Swaps in a Nanobody Facing a Bacterial MmcQ/YjbR Family Protein

The target is a bacterial MmcQ/YjbR family DNA-binding protein, and the binder is a nanobody; each chain is numbered sequentially from its first residue.

Target sequence: MSFSGATEEVQWEDHLLFKVGGKIFVISALDNTAENMMSMKCDPEIFDELVESEGIVPAPYLAKAKWIAVKKNCRLKPAELKALIKTSYNLVFQKLPKRVKTEIQFPS

Starting nanobody sequence: QVQLVETGGGLVQPGGSLRLSCTASGFTFSDMFMTWYRQAPGKQRELVAVILDDDGDTNYTDSVRGRFTISRDNTKNMVYLQMNSLKPEDTAVYYCNVLYSNSWGQGTQVTVSS

A model of the two together, with the target as the first chain:
């Protein structure tokens, strides 16, 4: 993990959950048979445009919250995927309580 | 050990209301996206509602929108489903779960019949 304060947790053997401050910012499928490889929070301003891209769709059940799902057939370069993940991290991080954000940025 | 326990089901007349409750042990709901699903006899299990950990972000399948309300009480580790204006087609076993999980409890039976 290259993001400050990020942790990972296996949930039910099916998915990895990536969290910052106890809040999920990426849900990753462990099983190669899953249609959606990863889901993450998206910048609301680009959500509608981004989900028109091949291999990117509104995350199942999470579209109202502006989460996207990235499928195996997406055409994103690794750097582009990393940027989307970083955006999700930042969106979740910014909503954390101030004390929690401070502890992540300036650990004792 | 993770466990999910659904309660509150029963027999109700069309137009009636029920409130389902879900409790968990072995993990804390406040960090998780929580769902209600239902499964009618002979049908596949389907999503009913989802609630995120963010400020009341909820979503519903179209057939229940406006009639059902998902809510949570993180201090009690509880998720609820308020079901109003019940119809016979709402008859099913209802399950709560963490979003995208394949680990299911026993569920609670809801029967809507005149």

All structures and outcomes here are computed; none comes from a binding measurement.

Step 1. Q: The starting design is the best design so far. In its CDR1, M32 packs against the target's L17. What does M32N do?

A: It is predicted to impair binding severely, so the starting design stays. The model finds no dependable placement for N32, leaving no new contacts to read. A likely reason is polarity: asparagine is a poor match for a leucine that methionine covers with a nonpolar chain.

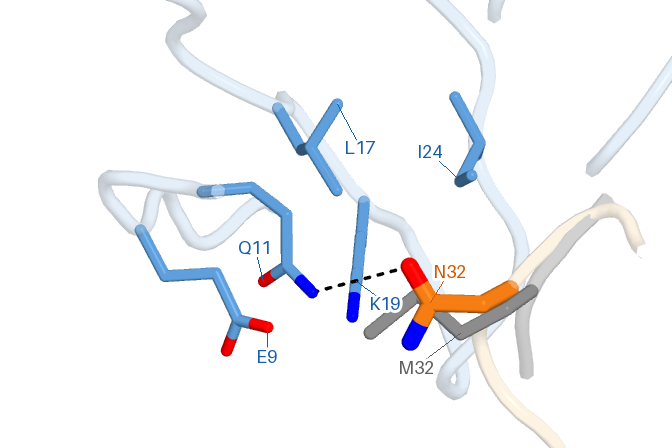
Close-up of M32N with the target's E9, Q11, L17, K19 and I24; the old side chain is gray, the new one orange and the target's residues blue. Dashes in these pictures mark polar contacts in a single prediction; a bond that most other predictions lack is treated as absent in the text.

Step 2. Q: In CDR3, L99 packs on the target's Y61 and L62. What follows from L99R?

A: The modelled interface deteriorates sharply, and the swap is dropped. R99 has no reliable modelled position. Arginine probably suits this spot badly because it brings a positive charge to a largely nonpolar contact.

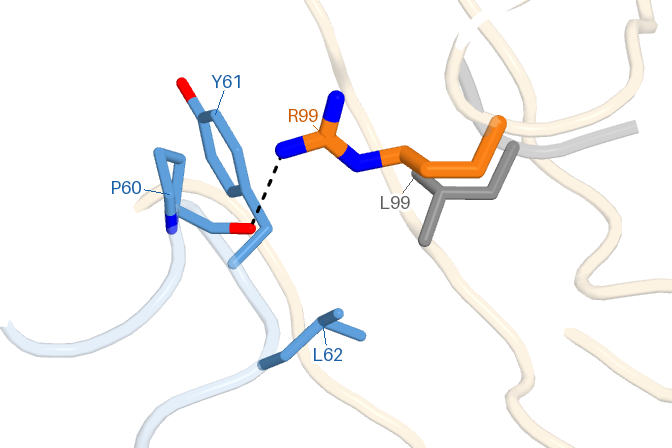
Close-up of L99R with the target's P60, Y61 and L62.

Step 3. Q: Next to it, Y100 packs on the target's I27 and P60, and its side chain hydrogen-bonds to the backbone of P60. How does Y100R fare?

A: It ranks far worse, and the best design so far is unchanged. The contacts of R100 cannot be read with confidence. The swap removes an aromatic ring and adds a charge, which probably fits poorly against I27 and P60.

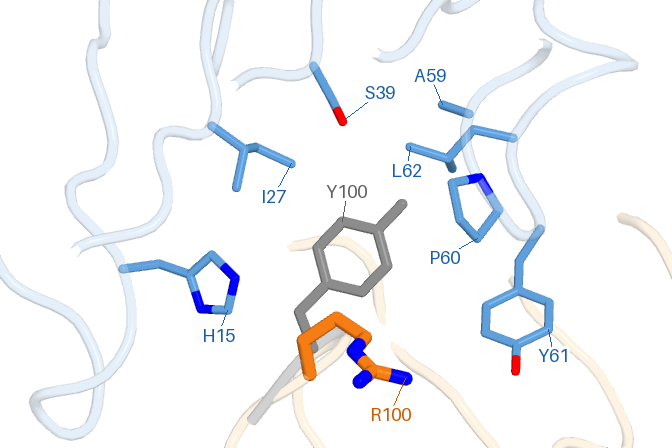
Close-up of Y100R, laid onto the earlier design's pose, with the target's H15, I27, S39, A59, P60, Y61 and L62.

Step 4. Q: The same Y100, with the same contacts to I27 and P60, can instead lose its side chain altogether. What does Y100G do?

A: Binding is again predicted to suffer badly, and Y100 stays. No trustworthy pose emerges for the variant. Glycine has no side chain to replace the tyrosine's packing or its hydrogen bond, which may be enough to explain the drop.

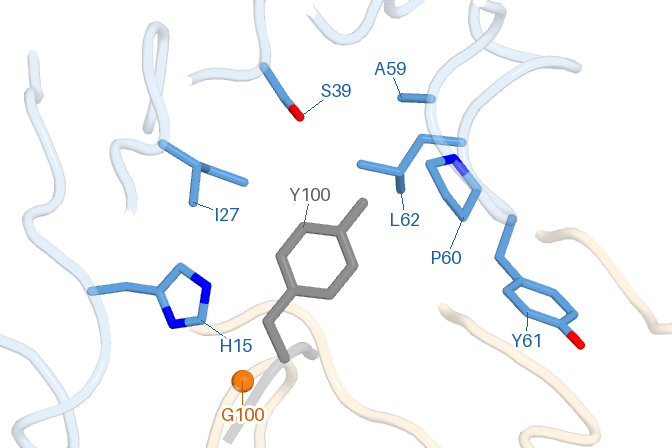
Close-up of Y100G with the target's H15, I27, S39, A59, P60, Y61 and L62.

Step 5. Q: V98, also in CDR3, packs on the target's W12. What happens with V98Q?

A: This one ranks worse, though not as drastically as the swaps before it, and it is not kept. Where Q98 would settle is unclear. Glutamine is polar, so it probably makes a weaker partner for the tryptophan than nonpolar valine.

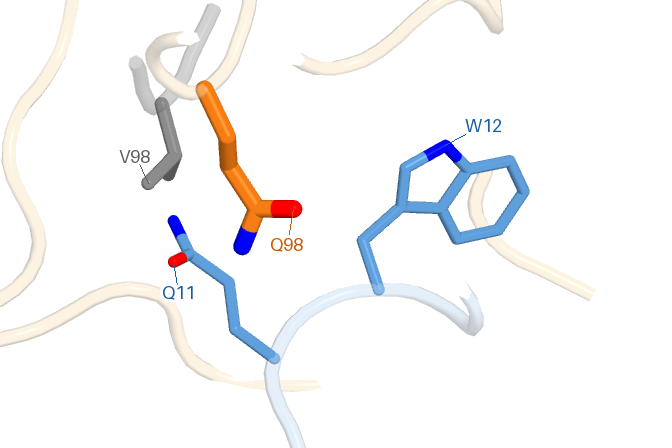
Close-up of V98Q with the target's Q11 and W12.

Step 6. Q: Near the end of CDR3, the small S103 also packs on the target's W12. What is the effect of S103D?

A: The swap is predicted to impair binding, and serine is retained. The model gives no firm contacts for D103. Placing a negative charge beside W12, whose neighbor in the target chain is the acidic E13, is a plausible cost.

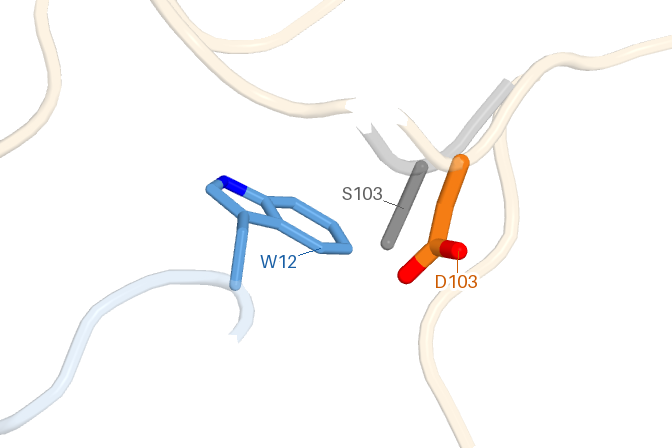
Close-up of S103D with the target's W12.

Step 7. Q: Three swaps now come together: F33L, N59S and Y100I. F33 in CDR1 packs on the target's I24, I27, L62 and W67; N59 in CDR2 only grazes Y61; Y100 has the I27 and P60 contacts already described. What does the set do?

A: The modelled interface deteriorates greatly, and all three are dropped. None of the new residues has a dependable placement. The set removes two aromatic rings, which may matter, but the result cannot be assigned to any single swap.

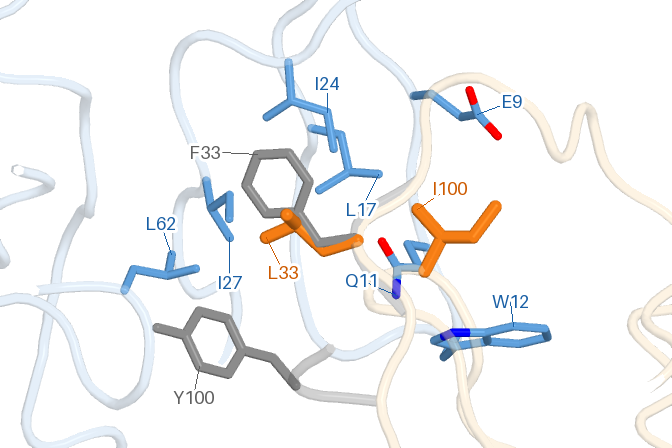
Close-up of Y100I and F33L, laid onto the earlier design's pose, with the target's E9, Q11, W12, L17, I24, I27 and L62.

Step 8. Q: Back at CDR1, M32 still packs on the target's L17. What does M32F do?

A: It is predicted to improve binding, and F32 is carried forward in a new best design so far. F32 packs on V10, W12 and L17, and the binder's D53 gains a side-chain hydrogen bond to the backbone of I24. The larger aromatic side chain probably helps by covering more nonpolar surface.

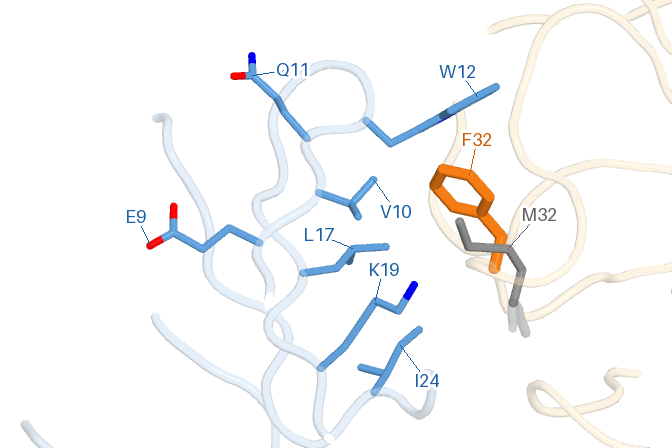
Close-up of M32F with the target's E9, V10, Q11, W12, L17, K19 and I24.

Step 9. Q: From the design with F32, try D53N, Y100E and S103N together. D53 in CDR2 packs on the target's K23 and bonds to the backbone of I24; Y100 packs on I27, P60 and Y61 and bonds to the backbone of P60; S103 hydrogen-bonds to E13. What results?

A: The set ranks far worse, and none of it is kept. The model offers no reliable contacts for the three newcomers. Glutamate's charge is probably unwelcome where Y100 packs, but the shares of the three swaps cannot be separated.

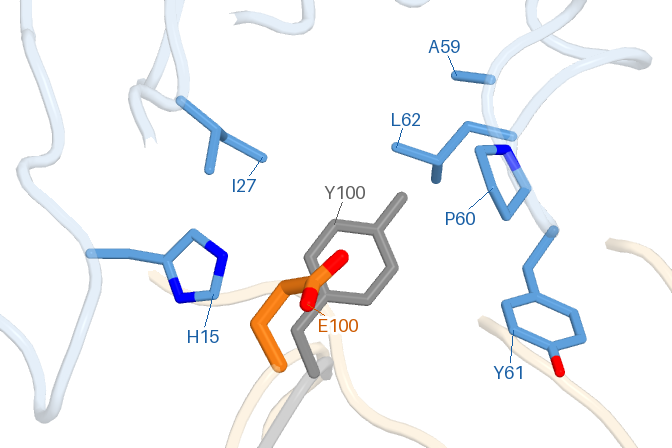
Close-up of Y100E with the target's H15, I27, A59, P60, Y61 and L62.

Step 10. Q: D53 can also be changed alone. It packs on the target's K23, and its side chain bonds to the backbone of I24. What does D53S do?

A: Binding is predicted to weaken, so D53 remains. S53 holds no steady contact with the target. Serine is shorter than aspartate, and the likely problem is that it cannot keep these contacts.

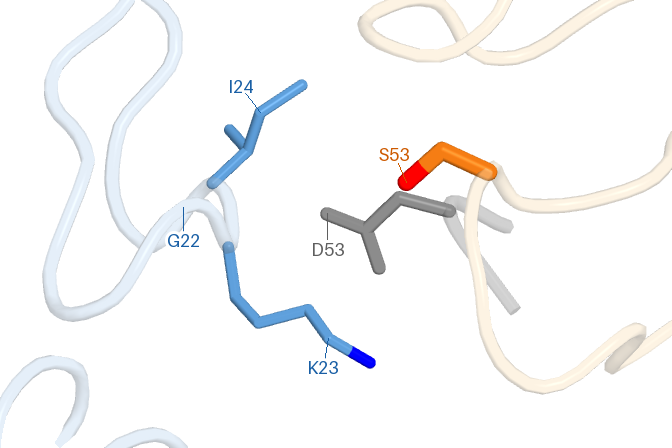
Close-up of D53S with the target's G22, K23 and I24.

Step 11. Q: What if D53, with those same contacts to K23 and I24, becomes longer instead, through D53Q?

A: The variant ranks better, and Q53 joins F32 in the best design so far. Q53 packs on both K23 and I24 and keeps a side-chain hydrogen bond to the backbone of I24, while Y100 loses its packing on Y61. Glutamine's extra length, with polarity retained, probably accounts for the added contact.

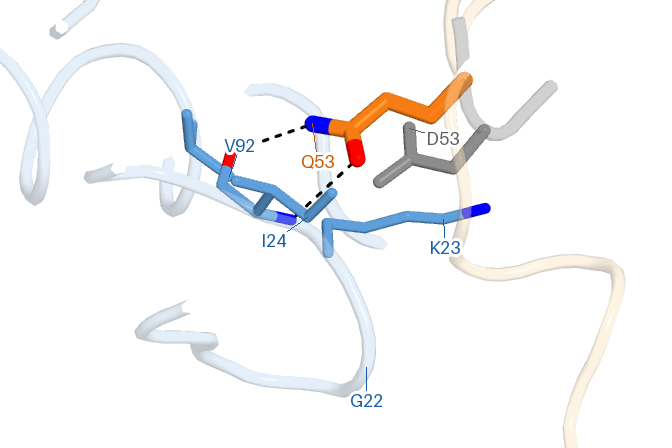
Close-up of D53Q with the target's G22, K23, I24 and V92.

Step 12. Q: T58, at the far end of CDR2, makes a hydrogen bond to the target's K64 through its own backbone. What does T58Y change?

A: Almost nothing: the prediction is about level, and T58 is kept. Y58 only brushes K64, and the backbone bond is gone. Perhaps the bulkier side chain offsets that loss, but the contacts do not settle it.

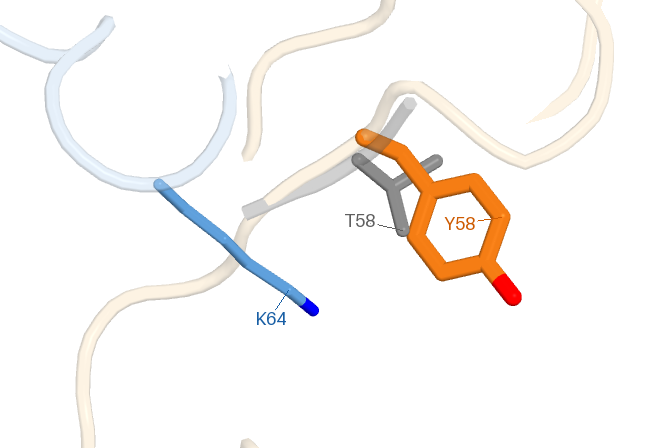
Close-up of T58Y with the target's K64.

Step 13. Q: D31 in CDR1 packs on the target's K19 and forms a salt bridge with it. What does D31H do?

A: The modelled interface deteriorates, and D31 stays. H31 packs on G22 and K23 instead. Elsewhere L4 reaches W12, V98 reaches Q11 and D54 pairs with K95, but F32 loses W12, and S101 and N102 lose their hydrogen bonds to E13. Those losses probably outweigh the gains.

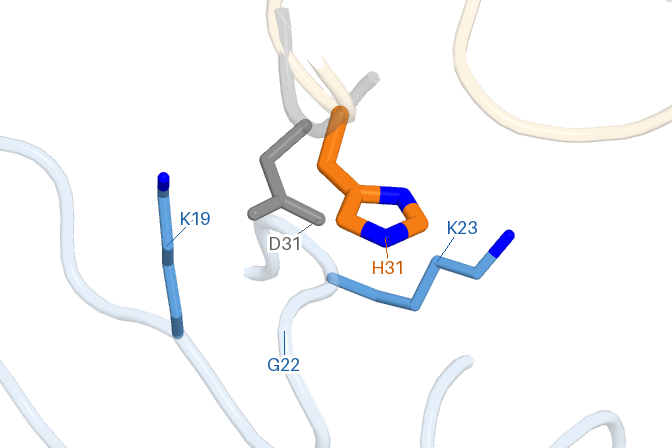
Close-up of D31H with the target's K19, G22 and K23.

Step 14. Q: Now F27I, D31G and L99Y arrive together. F27 in CDR1 packs on the target's W12, D31 has its salt bridge with K19, and L99 packs on Y61 and L62. What is the combined effect?

A: The trio is predicted to improve binding, and all three swaps are carried forward. I27 still packs on W12, and G31 bonds to K19 through its backbone. Y99 packs on I27, P60 and L62 and bonds to the backbone of P60, a bond Y100 gives up. V50 now packs on L62, L52 on W67, and N59 bonds to the backbone of Y61; the binder's R65 also moves away from the like-charged K64. Y99's added ring and polar group may help, though no single swap can take the credit.

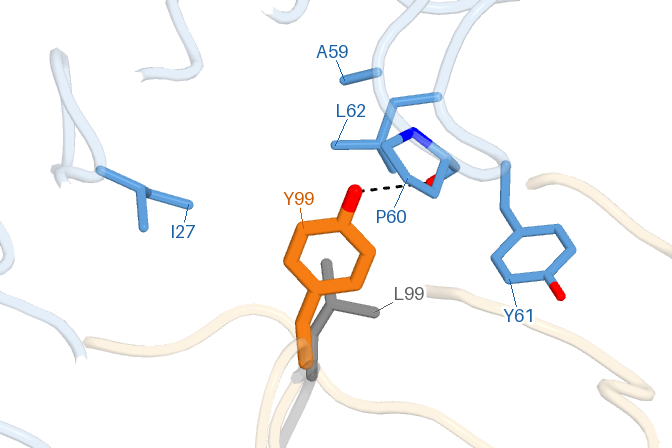
Close-up of L99Y with the target's I27, A59, P60, Y61 and L62.

Step 15. Q: From this new best, consider F33Y, V98T and S101Y. F33 packs on the target's I24, I27, L62 and W67; V98 packs on W12; S101 packs on W12 and hydrogen-bonds to E13. What does the set do?

A: It ranks far worse, and the three originals remain. The modelled placements are too uncertain to interpret. F33Y and V98T both add a polar group to nonpolar contacts, a possible cost, but the swaps are not tested apart.

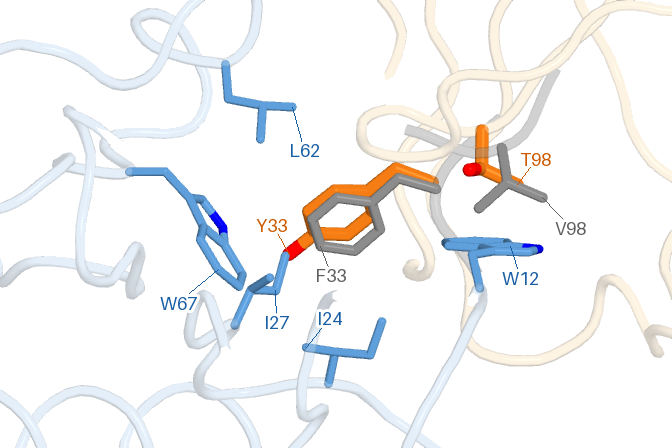
Close-up of F33Y and V98T with the target's W12, I24, I27, L62 and W67.

Step 16. Q: D57 in CDR2 has only a marginal contact with the target's A65. What does D57L do?

A: The swap is predicted to impair binding, and D57 is kept. L57 merely grazes K41, T58 loses its backbone bond to K64, and R65 comes close to that same lysine. Losing a negative charge near lysines may contribute, but such small contact changes do not fully explain the result.

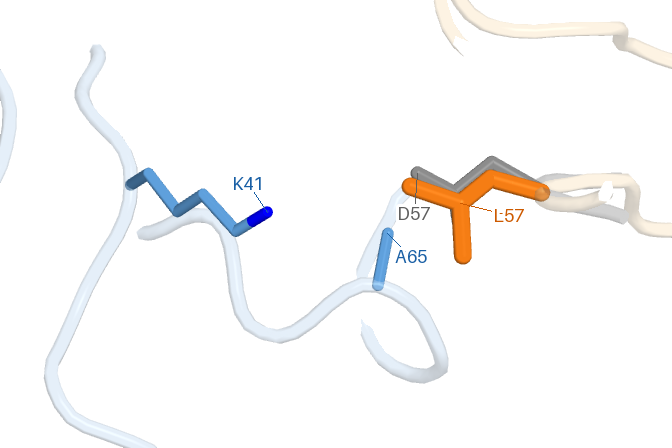
Close-up of D57L with the target's K41 and A65.

Step 17. Q: N59's side chain now hydrogen-bonds to the backbone of the target's Y61. What does N59I do?

A: The ranking hardly moves, and N59 stays. I59 packs on L62, and Y37 gains packing on Y61. In exchange, V50 loses L62, L52 loses W67, T58 loses its bond to K64, and R65 sits near K64. A nonpolar contact seems to replace a polar one at roughly equal value.

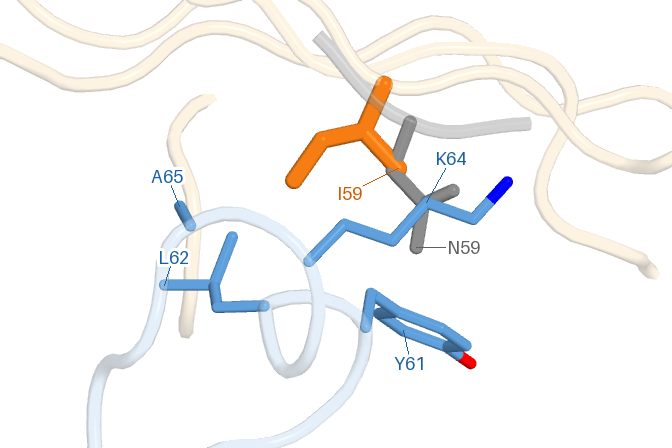
Close-up of N59I with the target's Y61, L62, K64 and A65.

Step 18. Q: Y99W, N102K and S103D are tried together. Y99 packs on the target's I27, P60 and L62 and bonds to the backbone of P60; N102 bonds to E13 through its backbone; S103 hydrogen-bonds to E13. What follows?

A: The set ranks worse and is dropped. W99 packs on Y61 and makes a backbone bond to W12, K102 barely meets E13 and D14, and D103 lies near the like-charged E13. V50, Q53 and T58 lose contacts too, while D57 gains packing on A65. Repulsion between D103 and E13 is a likely contributor, though the set does not isolate it.

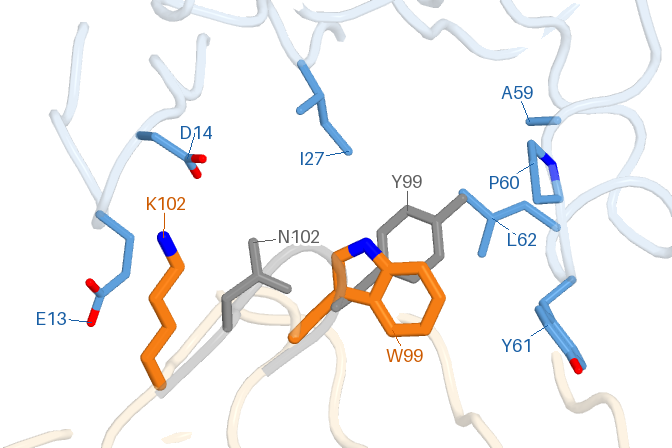
Close-up of Y99W and N102K with the target's E13, D14, I27, A59, P60, Y61 and L62.

Step 19. Q: The set here is F33L, V50P and N102T. F33 packs on the target's I24, I27, L62 and W67; V50 packs on Y61 and L62; N102 bonds to E13 through its backbone. What is the outcome?

A: Binding is predicted to fall heavily, and the best design so far stands. No clear contacts can be assigned to the new residues. Leucine lacks the aromatic ring of F33, which may hurt, but the blame cannot be divided among the three.

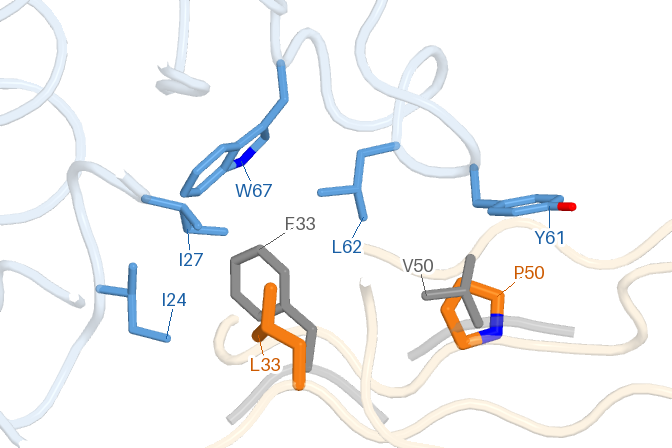
Close-up of F33L and V50P with the target's I24, I27, Y61, L62 and W67.

The overall best is the design from step 14, which carries F27I, D31G, M32F, D53Q and L99Y and ranks far better than the start.

Final nanobody sequence: QVQLVETGGGLVQPGGSLRLSCTASGITFSGFFMTWYRQAPGKQRELVAVILQDDGDTNYTDSVRGRFTISRDNTKNMVYLQMNSLKPEDTAVYYCNVYYSNSWGQGTQVTVSS

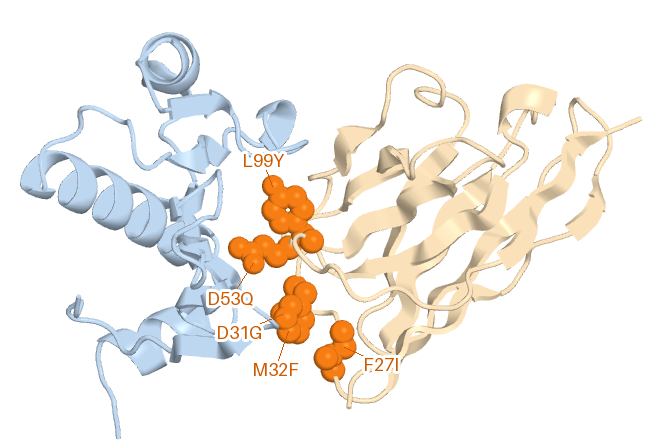
The whole final complex, with the target pale blue, the binder pale orange, and the side chains that differ from the start shown as orange spheres.

What does this target want from a binder? The predictions favor a large nonpolar side chain at position 32, where F32 meets W12 and L17 and asparagine fares badly. At 33, phenylalanine fills the contact with I24, I27, L62 and W67; leucine and tyrosine appear only in sets that fail, so the case for it is suggestive. At 98, nonpolar valine suits W12 better than glutamine does.

Position 100 favors tyrosine: arginine and glycine each cost heavily on their own. At 99, arginine is to be avoided, while tyrosine looks promising because it arrives in an improving set. At 53, a polar side chain long enough to reach K23 and I24 is favored, so glutamine beats aspartate and serine falls short. Near E13, a small uncharged serine at 103 is preferred to aspartate.

Positions 58 and 59 tolerate the single swaps tried, whereas D57 is better left alone. At 31, histidine is disfavored, and glycine is acceptable at least alongside its two companion swaps. Overall, the predictions favor nonpolar and aromatic cover over the target's greasy patch, polar reach toward K23 and I24, and no added negative charge beside E13.